The target is an HTH arsR-type domain-containing protein.

Target sequence: MDKKQSIEAFAALSQETRLDVFRLLIKVGPEGMLAGEIGEHFAIKQNTMSANLAILNRAGLVRSQREGRAIRYFSDIDGVKGLLEFLLEDCCGGKPQLCQPVIASLACAC

Starting binder: EEEEEEEFDEEDDELLKKLKKIAKEFNEAIKELFERHGVSSEAIDVVLKKISKNAVKVLLKAMRS

Folding the sequences together gives this model.
């Protein structure tokens, strides 16, 4: 993520519901959660939740995958990694042994 | 001449408190992510301190833009 994208990501998180959704998807992990399940979890109408998920998706914090007529959402690890790299920019530039293991742990080991 | 503290009024203090809360909750999510991926507690603590400080600065810019 560049600086502009990182500011937009935090703007997306500057709302309680979107922050809660982001935390939920991190907690759930790689299995993700259906958009309908997320809305029910927070007791929020589906059109409102879909708008929130779209904002998080555009900001690069979540990603989606179509499963038939349903959409499953995941935390976007690549997006989160990019945001963390931006926030740690000064640390990584001078002391890679402190930042690199953390950043590498989020990258796919592939 | 004026210090950053003089630029902060009561509304800025409430905004900063809100942004610190958002940054804290963001850090809790990131901590859970790192723990799931096996990052040591020491590395997590170092990284989270830097993230929290920079996240508040970025949030302030986002809210004022």
């Amino acid at each position: 993520m560049d600086k502009k994208q990182s500011i937009e990501a935090f703007a997306a998180l500057s709302q309680e519901t979107r922050l809660d959704v982001f935390r939920l998807l991190i907690k759930v992990g790689p299995e993700g959660m259906l958009a309908g399940e997320i809305g029910e979890h927070f007791a929020i109408k589906q059109n409102t939740m879909s708008a929130n998920l779209a904002i998080l998706n555009r900001a690069g914090l979540v990603r989606s995958q179509r499963e038939g007529r349903a959409i499953r959402y995941f935390s976007d690890i690549d997006g989160v990694k990019g945001l963390l790299e931006f926030l740690l920019e000064d640390c990584c530039g001078g002391k890679p042994q402190l930042c690199q293991p953390v950043i590498a742990s989020l990258a796919c080991a592939c | 001449e004026e210090e950053e503290e003089e630029e902060f009024d009561e509304e800025d203090d409430e905004l900063l408190k809100k942004l610190k809360k958002i940054a804290k909750e963001f850090n809790e999510a990131i901590k859970e992510l790192f723990e799931r991926h096996g990052v040591s507690s020491e590395a997590i603590d170092v990284v989270l301190k830097k993230i929290s400080k920079n996240a508040v600065k970025v949030l302030l810019k986002a809210m004022r833009s």

All structures and binding outcomes here are computer predictions, not measurements.

The first candidate is I22V/N54Q/L59T/K61L. The binder's Ile22 lies against target Ser14 and Leu19; in its second helix, Asn54 hydrogen-bonds to target Leu87's backbone, Leu59 touches target Phe10, and Lys61 sits near target Lys3. This variant is predicted to bind better and becomes the running best. Val22 meets target Leu13, Gln54 keeps Leu87 contact without the bond, Thr59 makes little contact, and Leu61 reaches target Ile7. Trading charge repulsion for hydrophobic contact at 61 may help, though no mutation is isolated.

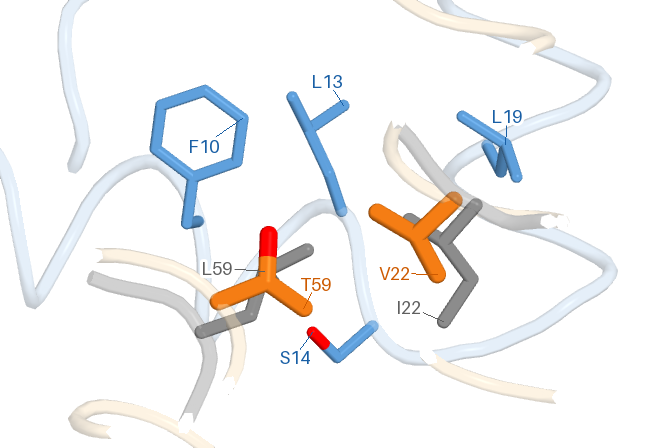
I22V and L59T near target Phe10, Leu13, Ser14 and Leu19, with old side chains gray, new ones orange and target residues blue. Only one of the repeated predictions is pictured each time, with dashes for its possible hydrogen bonds; the text goes by what most predictions agree on, which may be fewer bonds.

H37M/V58L/T59I/L61D alters binder residues touching, respectively, the target's Leu106, Ile7 and Phe10, Phe10 and Ser14 (lightly), and Ile7. This binder is predicted to underperform the running best badly. No reliable pose emerges, but a charged aspartate beside the target's hydrophobic Ile7 is one plausible cause.

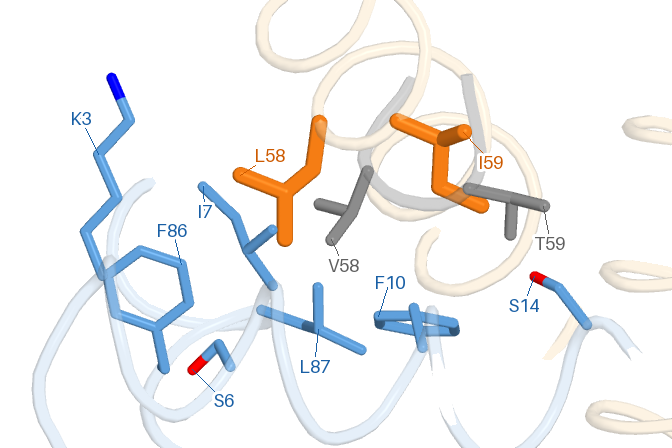
V58L and T59I near target Ile7, Phe10 and Ser14.

In L33A/S65A, the binder's Leu33 starts out nestled among target Ile26, Ile77 and Leu106, while its terminal Ser65 grazes target Ile7. The variant behaves as a severely compromised binder in the model, which cannot place it confidently. Leu33 is the likelier loss, since alanine is too short to bridge those hydrophobic residues.

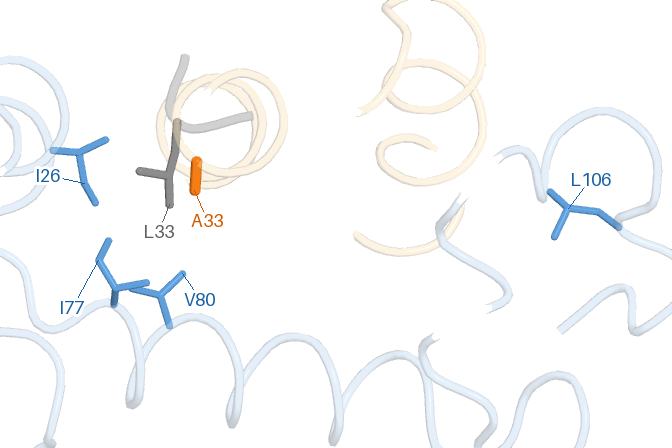
L33A among target Ile26, Ile77, Val80 and Leu106.

K21R/H37Y/K50L/Q54M replaces binder side chains that brush target Leu19, touch Leu106, lie along Leu88, Cys91 and Cys92, and touch Leu87, respectively. Predicted affinity turns out lower. Arg21 forms a salt bridge with target Glu16 and Tyr37 adds target Ser105, while Leu50 loses Cys92 and Met54 stays on Leu87. These contacts do not readily explain the decline.

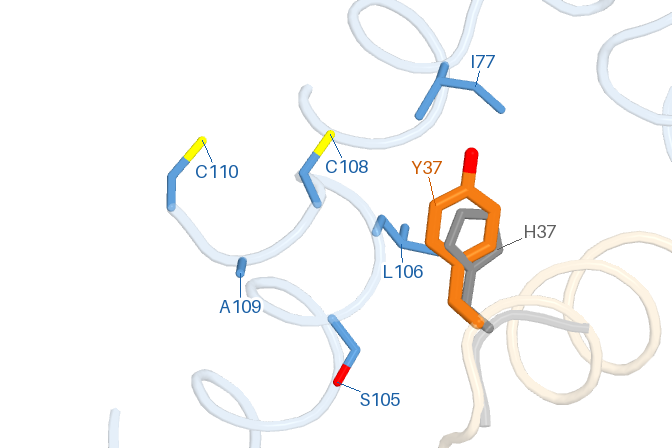
H37Y near target Ser105 and Leu106.

Next is F26V/F34T/K50F/T59D. The binder's Phe26 sits among target Phe10, Leu13, Phe22, Leu83, Leu84 and Leu87, and its Phe34 against target Leu84, Val102 and Leu106. Positions 50 and 59 border target Leu88 and Phe10. The modelled interface is far weaker, with no dependable pose. Removing both aromatic rings probably leaves much of the hydrophobic interface unfilled.

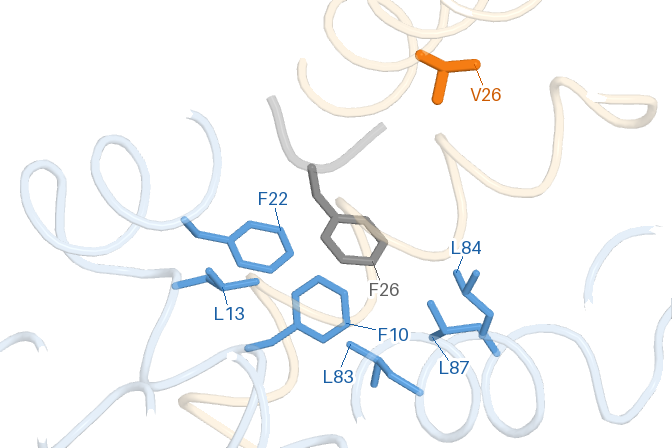
F26V laid onto the earlier pose, among target Phe10, Leu13, Phe22, Leu83, Leu84 and Leu87.

K50Q/V58L changes the binder's Lys50, along target Leu88, Cys91 and Cys92, and its Val58, against target Ile7 and Phe10. This binder is predicted to outperform the running best and replaces it. Gln50 keeps only Leu88, but Leu58 spans target Ser6, Phe10, Phe86 and Leu87. Leucine's longer reach probably fills this patch better, which suggests that the earlier failure containing V58L came from its companions.

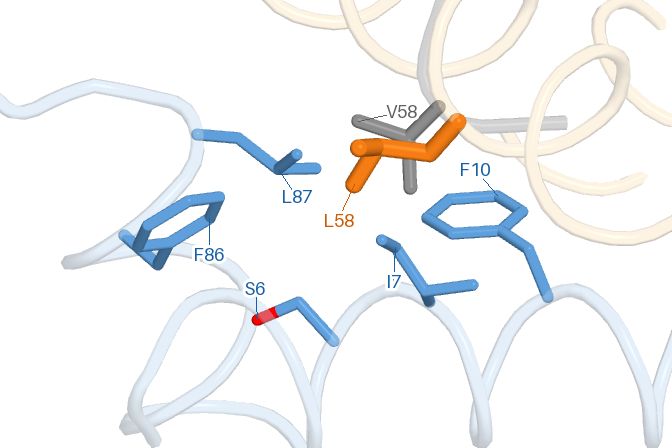
V58L with target Ser6, Ile7, Phe10, Phe86 and Leu87.

A29V/I51R enlarges the binder's Ala29, tucked against target Phe22, Arg23 and Ile26, and its Ile51, resting on target Leu84 and Leu88. The variant is modelled as a much poorer binder and finds no convincing pose. Valine may crowd a tight spot, and arginine would put a charge between leucines; either could be responsible.

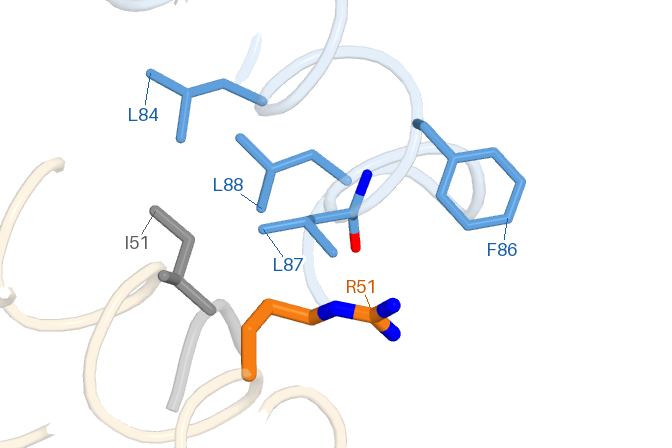
I51R laid onto the earlier pose, near target Leu84, Leu87 and Leu88.

In E1D/V22I/R36M/Q54N, the binder's Glu1 has no steady partner, its Val22 now touches target Leu19, its Arg36 hydrogen-bonds to target Ile26's backbone, and its Gln54 touches target Leu87. Computed affinity falls sharply. Ile22 shifts to target Ser14 and Asn54 regains its backbone bond, but Met36 only rests on target Lys27, and the binder's Ala29 loses Ile26. Methionine cannot replace arginine's hydrogen bond, which may help secure this end of the first helix.

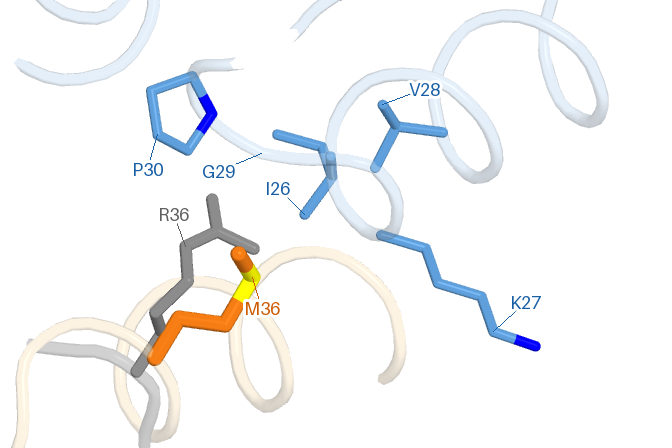
R36M beside target Ile26, Lys27 and Gly29.

E28D/A43L involves the binder's Glu28, salt-bridged to target Arg23, and its Ala43, barely reaching target Val102. The variant is predicted to bind about as well as the running best and is not kept. Asp28 preserves the bridge, so either acid appears to serve, and Leu43 contacts Val102 without evident benefit.

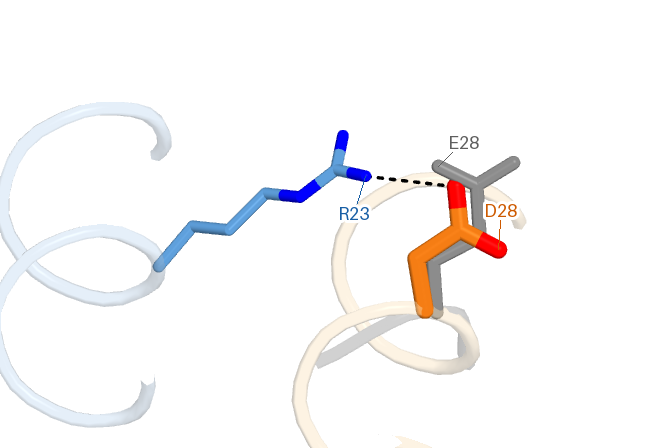
E28D beside target Arg23.

V22T/R36M revisits the binder's Val22, on target Leu19, and Arg36, bonded to target Ile26's backbone. This binder underperforms the running best in the prediction. Thr22 turns to target Leu13, Met36 only skims the surface, and the binder's Ala29 again loses Ile26. The recurrence points toward R36M, although position 22 changes both times too.

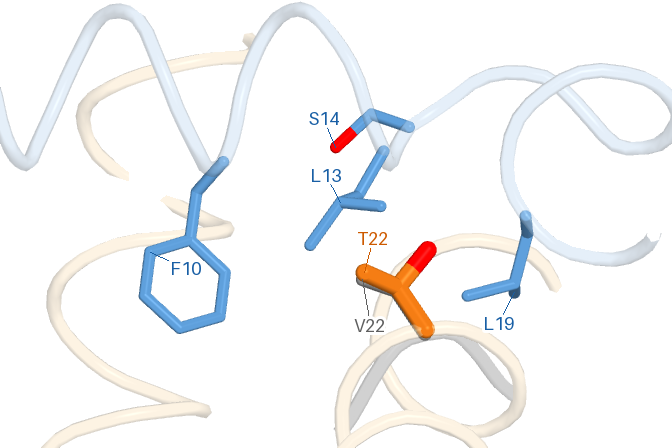
V22T near target Phe10, Leu13, Ser14 and Leu19.

V22A/V47W/A55L/L58M alters binder residues facing, in order, target Leu19, the Leu88/Cys92/Val102 patch, Phe10, and the patch around Phe86. The variant is expected to be a far weaker binder, and its placement is uncertain. Added bulk at 47 and 55 could hold the second helix off the target.

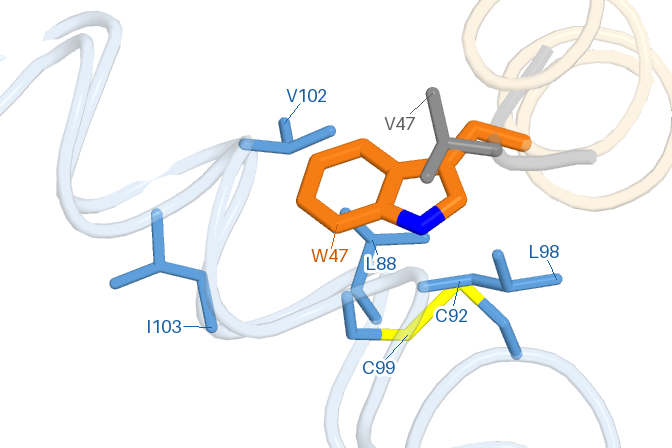
V47W laid onto the earlier pose, near target Leu88, Cys92 and Val102.

E32T/I51T puts threonines in place of the binder's Glu32, on target Ile26, and Ile51, on target Leu84 and Leu88. Predicted affinity is essentially unchanged, and the running best stands. Thr32 keeps Ile26, while Thr51 touches target Leu87 and Leu88. Position 51 apparently tolerates a smaller, uncharged side chain branched like isoleucine.

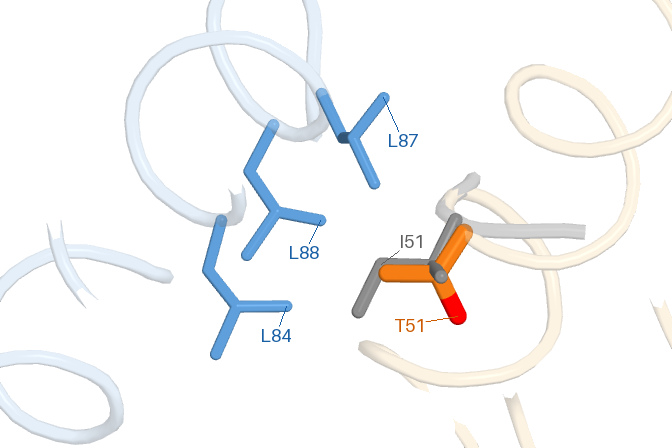
I51T with target Leu84, Leu87 and Leu88.

E1D/E2P/K18R/V47A changes two binder residues without steady contacts, plus Lys18, bonded to target Ser14's backbone, and Val47, against target Leu88, Cys92 and Val102. The interface is predicted to be stronger, so all four carry forward. The first two remain free, Arg18 only grazes Ser14, and Ala47 keeps Leu88. The binder's Gln50 gains a hydrogen bond to target Leu87's backbone, perhaps because alanine lets the helix settle closer.

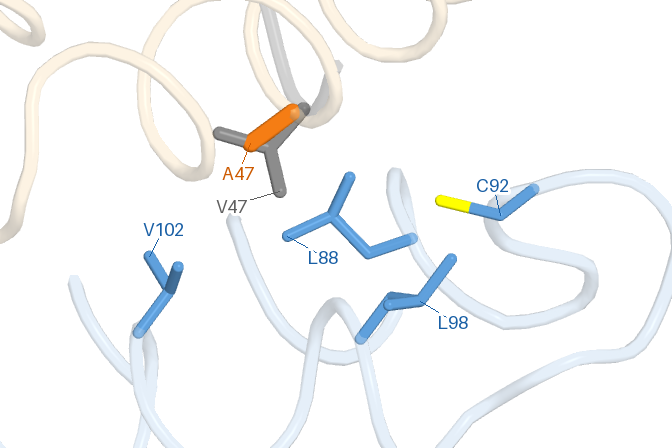
V47A near target Leu88, Cys92 and Val102.

A29I/E32L/A47P/A55G acts on the binder's Ala29, against target Phe22, Arg23 and Ile26, and on positions 32, 47 and 55, touching target Lys27, Leu88 and Phe10. This binder falls far short of the running best in the model. Ile29 adds target Leu19 and Leu32 adds Ile26, but the binder's Phe26 loses target Phe22 and its Glu28 loses the salt bridge. Isoleucine may wedge the surfaces apart, while proline and glycine both tend to destabilize helices.

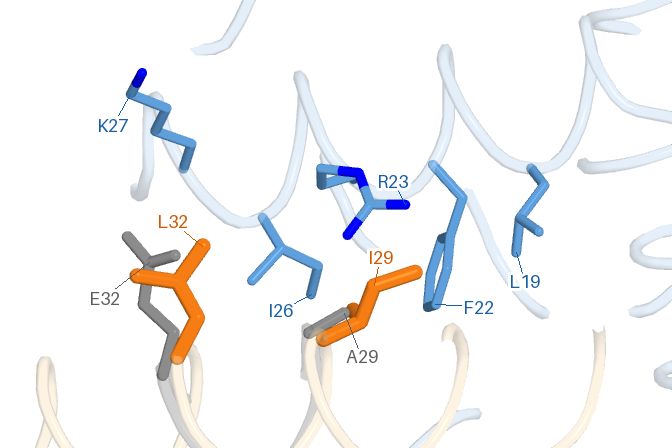
A29I and E32L near target Leu19, Phe22, Arg23, Ile26 and Lys27.

F26A/E28K/E32Y/A43L changes the binder's Phe26 in its hydrophobic pocket, its Glu28 paired with target Arg23, and residues bordering target Lys27 and Val102. The variant is predicted to be severely compromised, with no trustworthy pose. A43L was tolerated earlier, so the emptied pocket and a positive charge facing Arg23 are likelier causes.

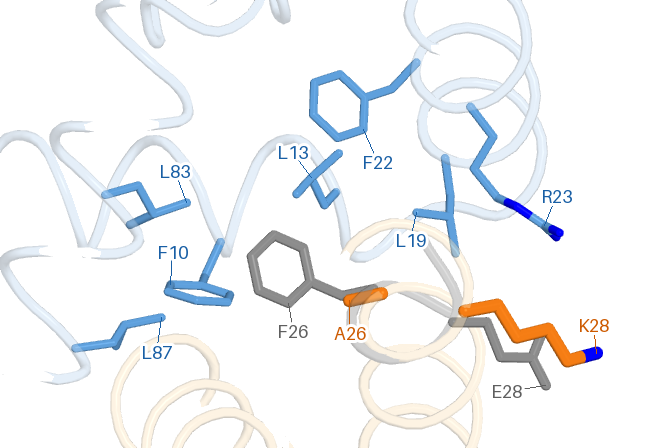
F26A and E28K near target Phe10, Leu13, Phe22 and Arg23.

In F34L/A47H/Q50K/A62S, the binder's Phe34 touches target Leu84, Val102 and Leu106, its Ala47 touches target Leu88, its Gln50 bonds to target Leu87, and its Ala62 meets target Ala11. Modelled affinity is lower. His47 bonds to target Leu98's backbone and Ser62 adds target Ile7, but Lys50 lacks glutamine's bond, and both binder Leu34 and Phe26 lose Leu84. The peripheral gains probably cannot offset looser central packing.

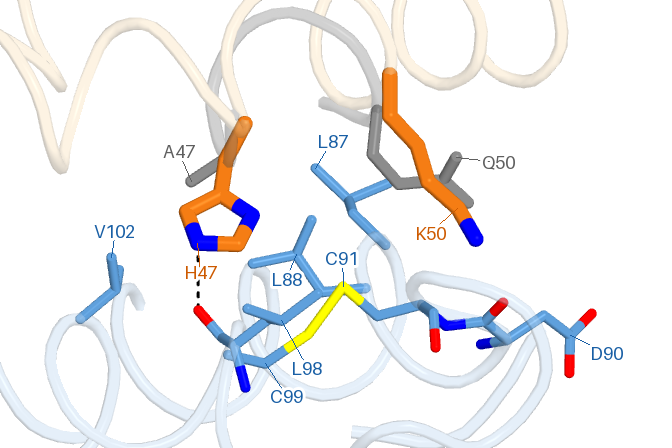
Q50K and A47H near target Leu87, Leu88, Leu98, Cys99 and Val102.

E28F/A62N replaces the binder's Glu28, paired with target Arg23, and Ala62, against target Ala11. This variant is predicted to bind much worse. Phe28 touches Arg23 but cannot form a salt bridge. Asn62 bonds to target Ile7's backbone, while the binder's Leu58 loses target Leu87. Lost charge pairing or a displaced second helix could account for the drop.

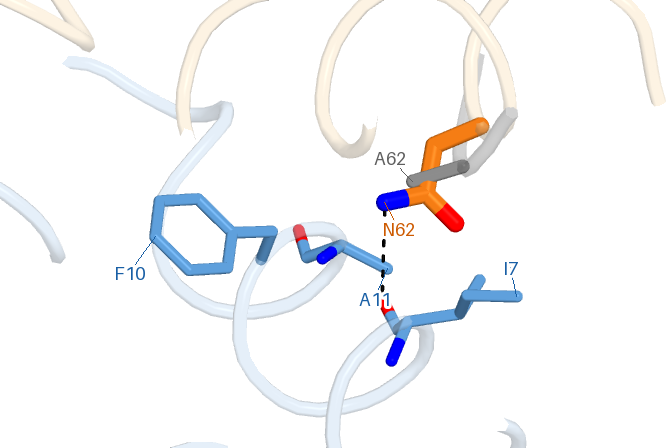
A62N near target Ile7, Phe10 and Ala11.

A29M/H37I/A43Y/L58I alters binder residues at the target's Phe22/Arg23/Ile26 patch, Leu106, Val102 and the patch around Phe86, respectively. This binder is expected to trail the running best by a wide margin. Ile37 and Tyr43 reach target Ala109 and Pro101, but Met29 loses Ile26 and Ile58 loses target Ser6 and Leu87. The binder's Phe26 also loses Phe22, as it did with isoleucine at 29, again suggesting crowding there.

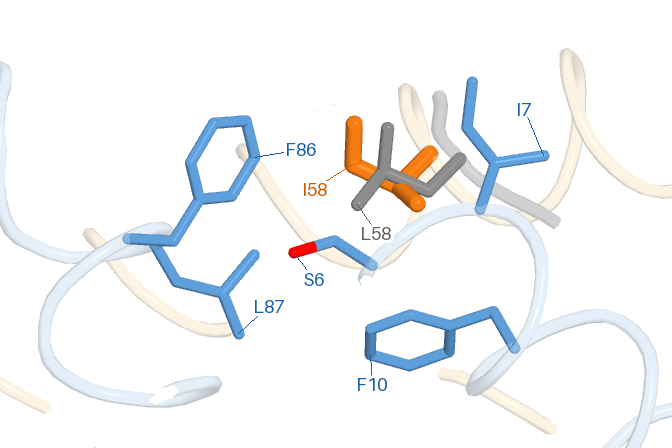
L58I with target Ser6, Ile7, Phe10, Phe86 and Leu87.

F8H/M63L changes the binder's Phe8, which has no steady target contact, and Met63, which brushes target Ser14. The variant is modelled as an improved binder and becomes the running best. His8 remains unengaged and Leu63 still only brushes Ser14, so the contacts do not explain the gain.

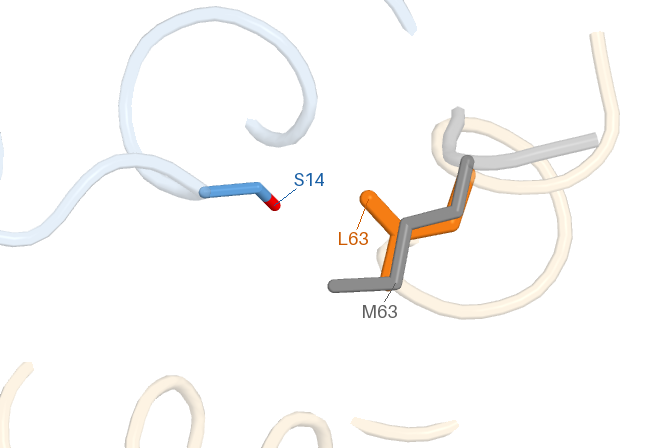
M63L beside target Ser14.

That candidate is the best overall, with a confidently modelled interface and far better predicted binding than the start. It carries E1D/E2P/F8H/K18R/I22V/V47A/K50Q/N54Q/V58L/L59T/K61L/M63L.

Final binder: DPEEEEEHDEEDDELLKRLKKVAKEFNEAIKELFERHGVSSEAIDVALKQISKQAVKLTLLALRS

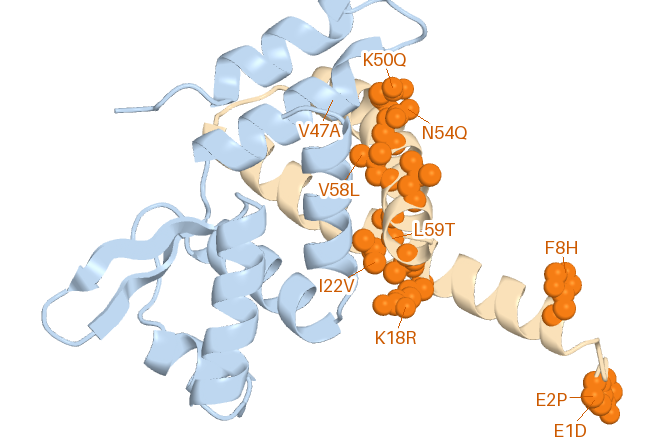
The final complex, with the target pale blue, the binder pale orange, and side chains that differ from the start as orange spheres.

The predictions favor two helices covering the target's broad hydrophobic face, though mutations always came in groups, so individual roles are inferred. On the binder's first helix, they favor Phe26 in the pocket around target Phe10 and Phe22, Leu33 bridging target Ile26, Ile77 and Leu106, and Phe34 on target Leu84 and Val102. Around that core, they prefer a small alanine at 29, an acid at 28 facing target Arg23, and Arg36 bonding to the target's backbone at Ile26 and Lys27.

On the second helix, they favor alanines at binder positions 47, 55 and 62, Gln50 bonding to target Leu87's backbone, an uncharged branched residue at 51, and leucines at 58 and 61 covering target Phe10, Phe86 and Ile7. They argue against shrinking the large hydrophobic anchors, enlarging position 29, placing charges at 51 or 61, and gaining contacts at the rim at the expense of the center.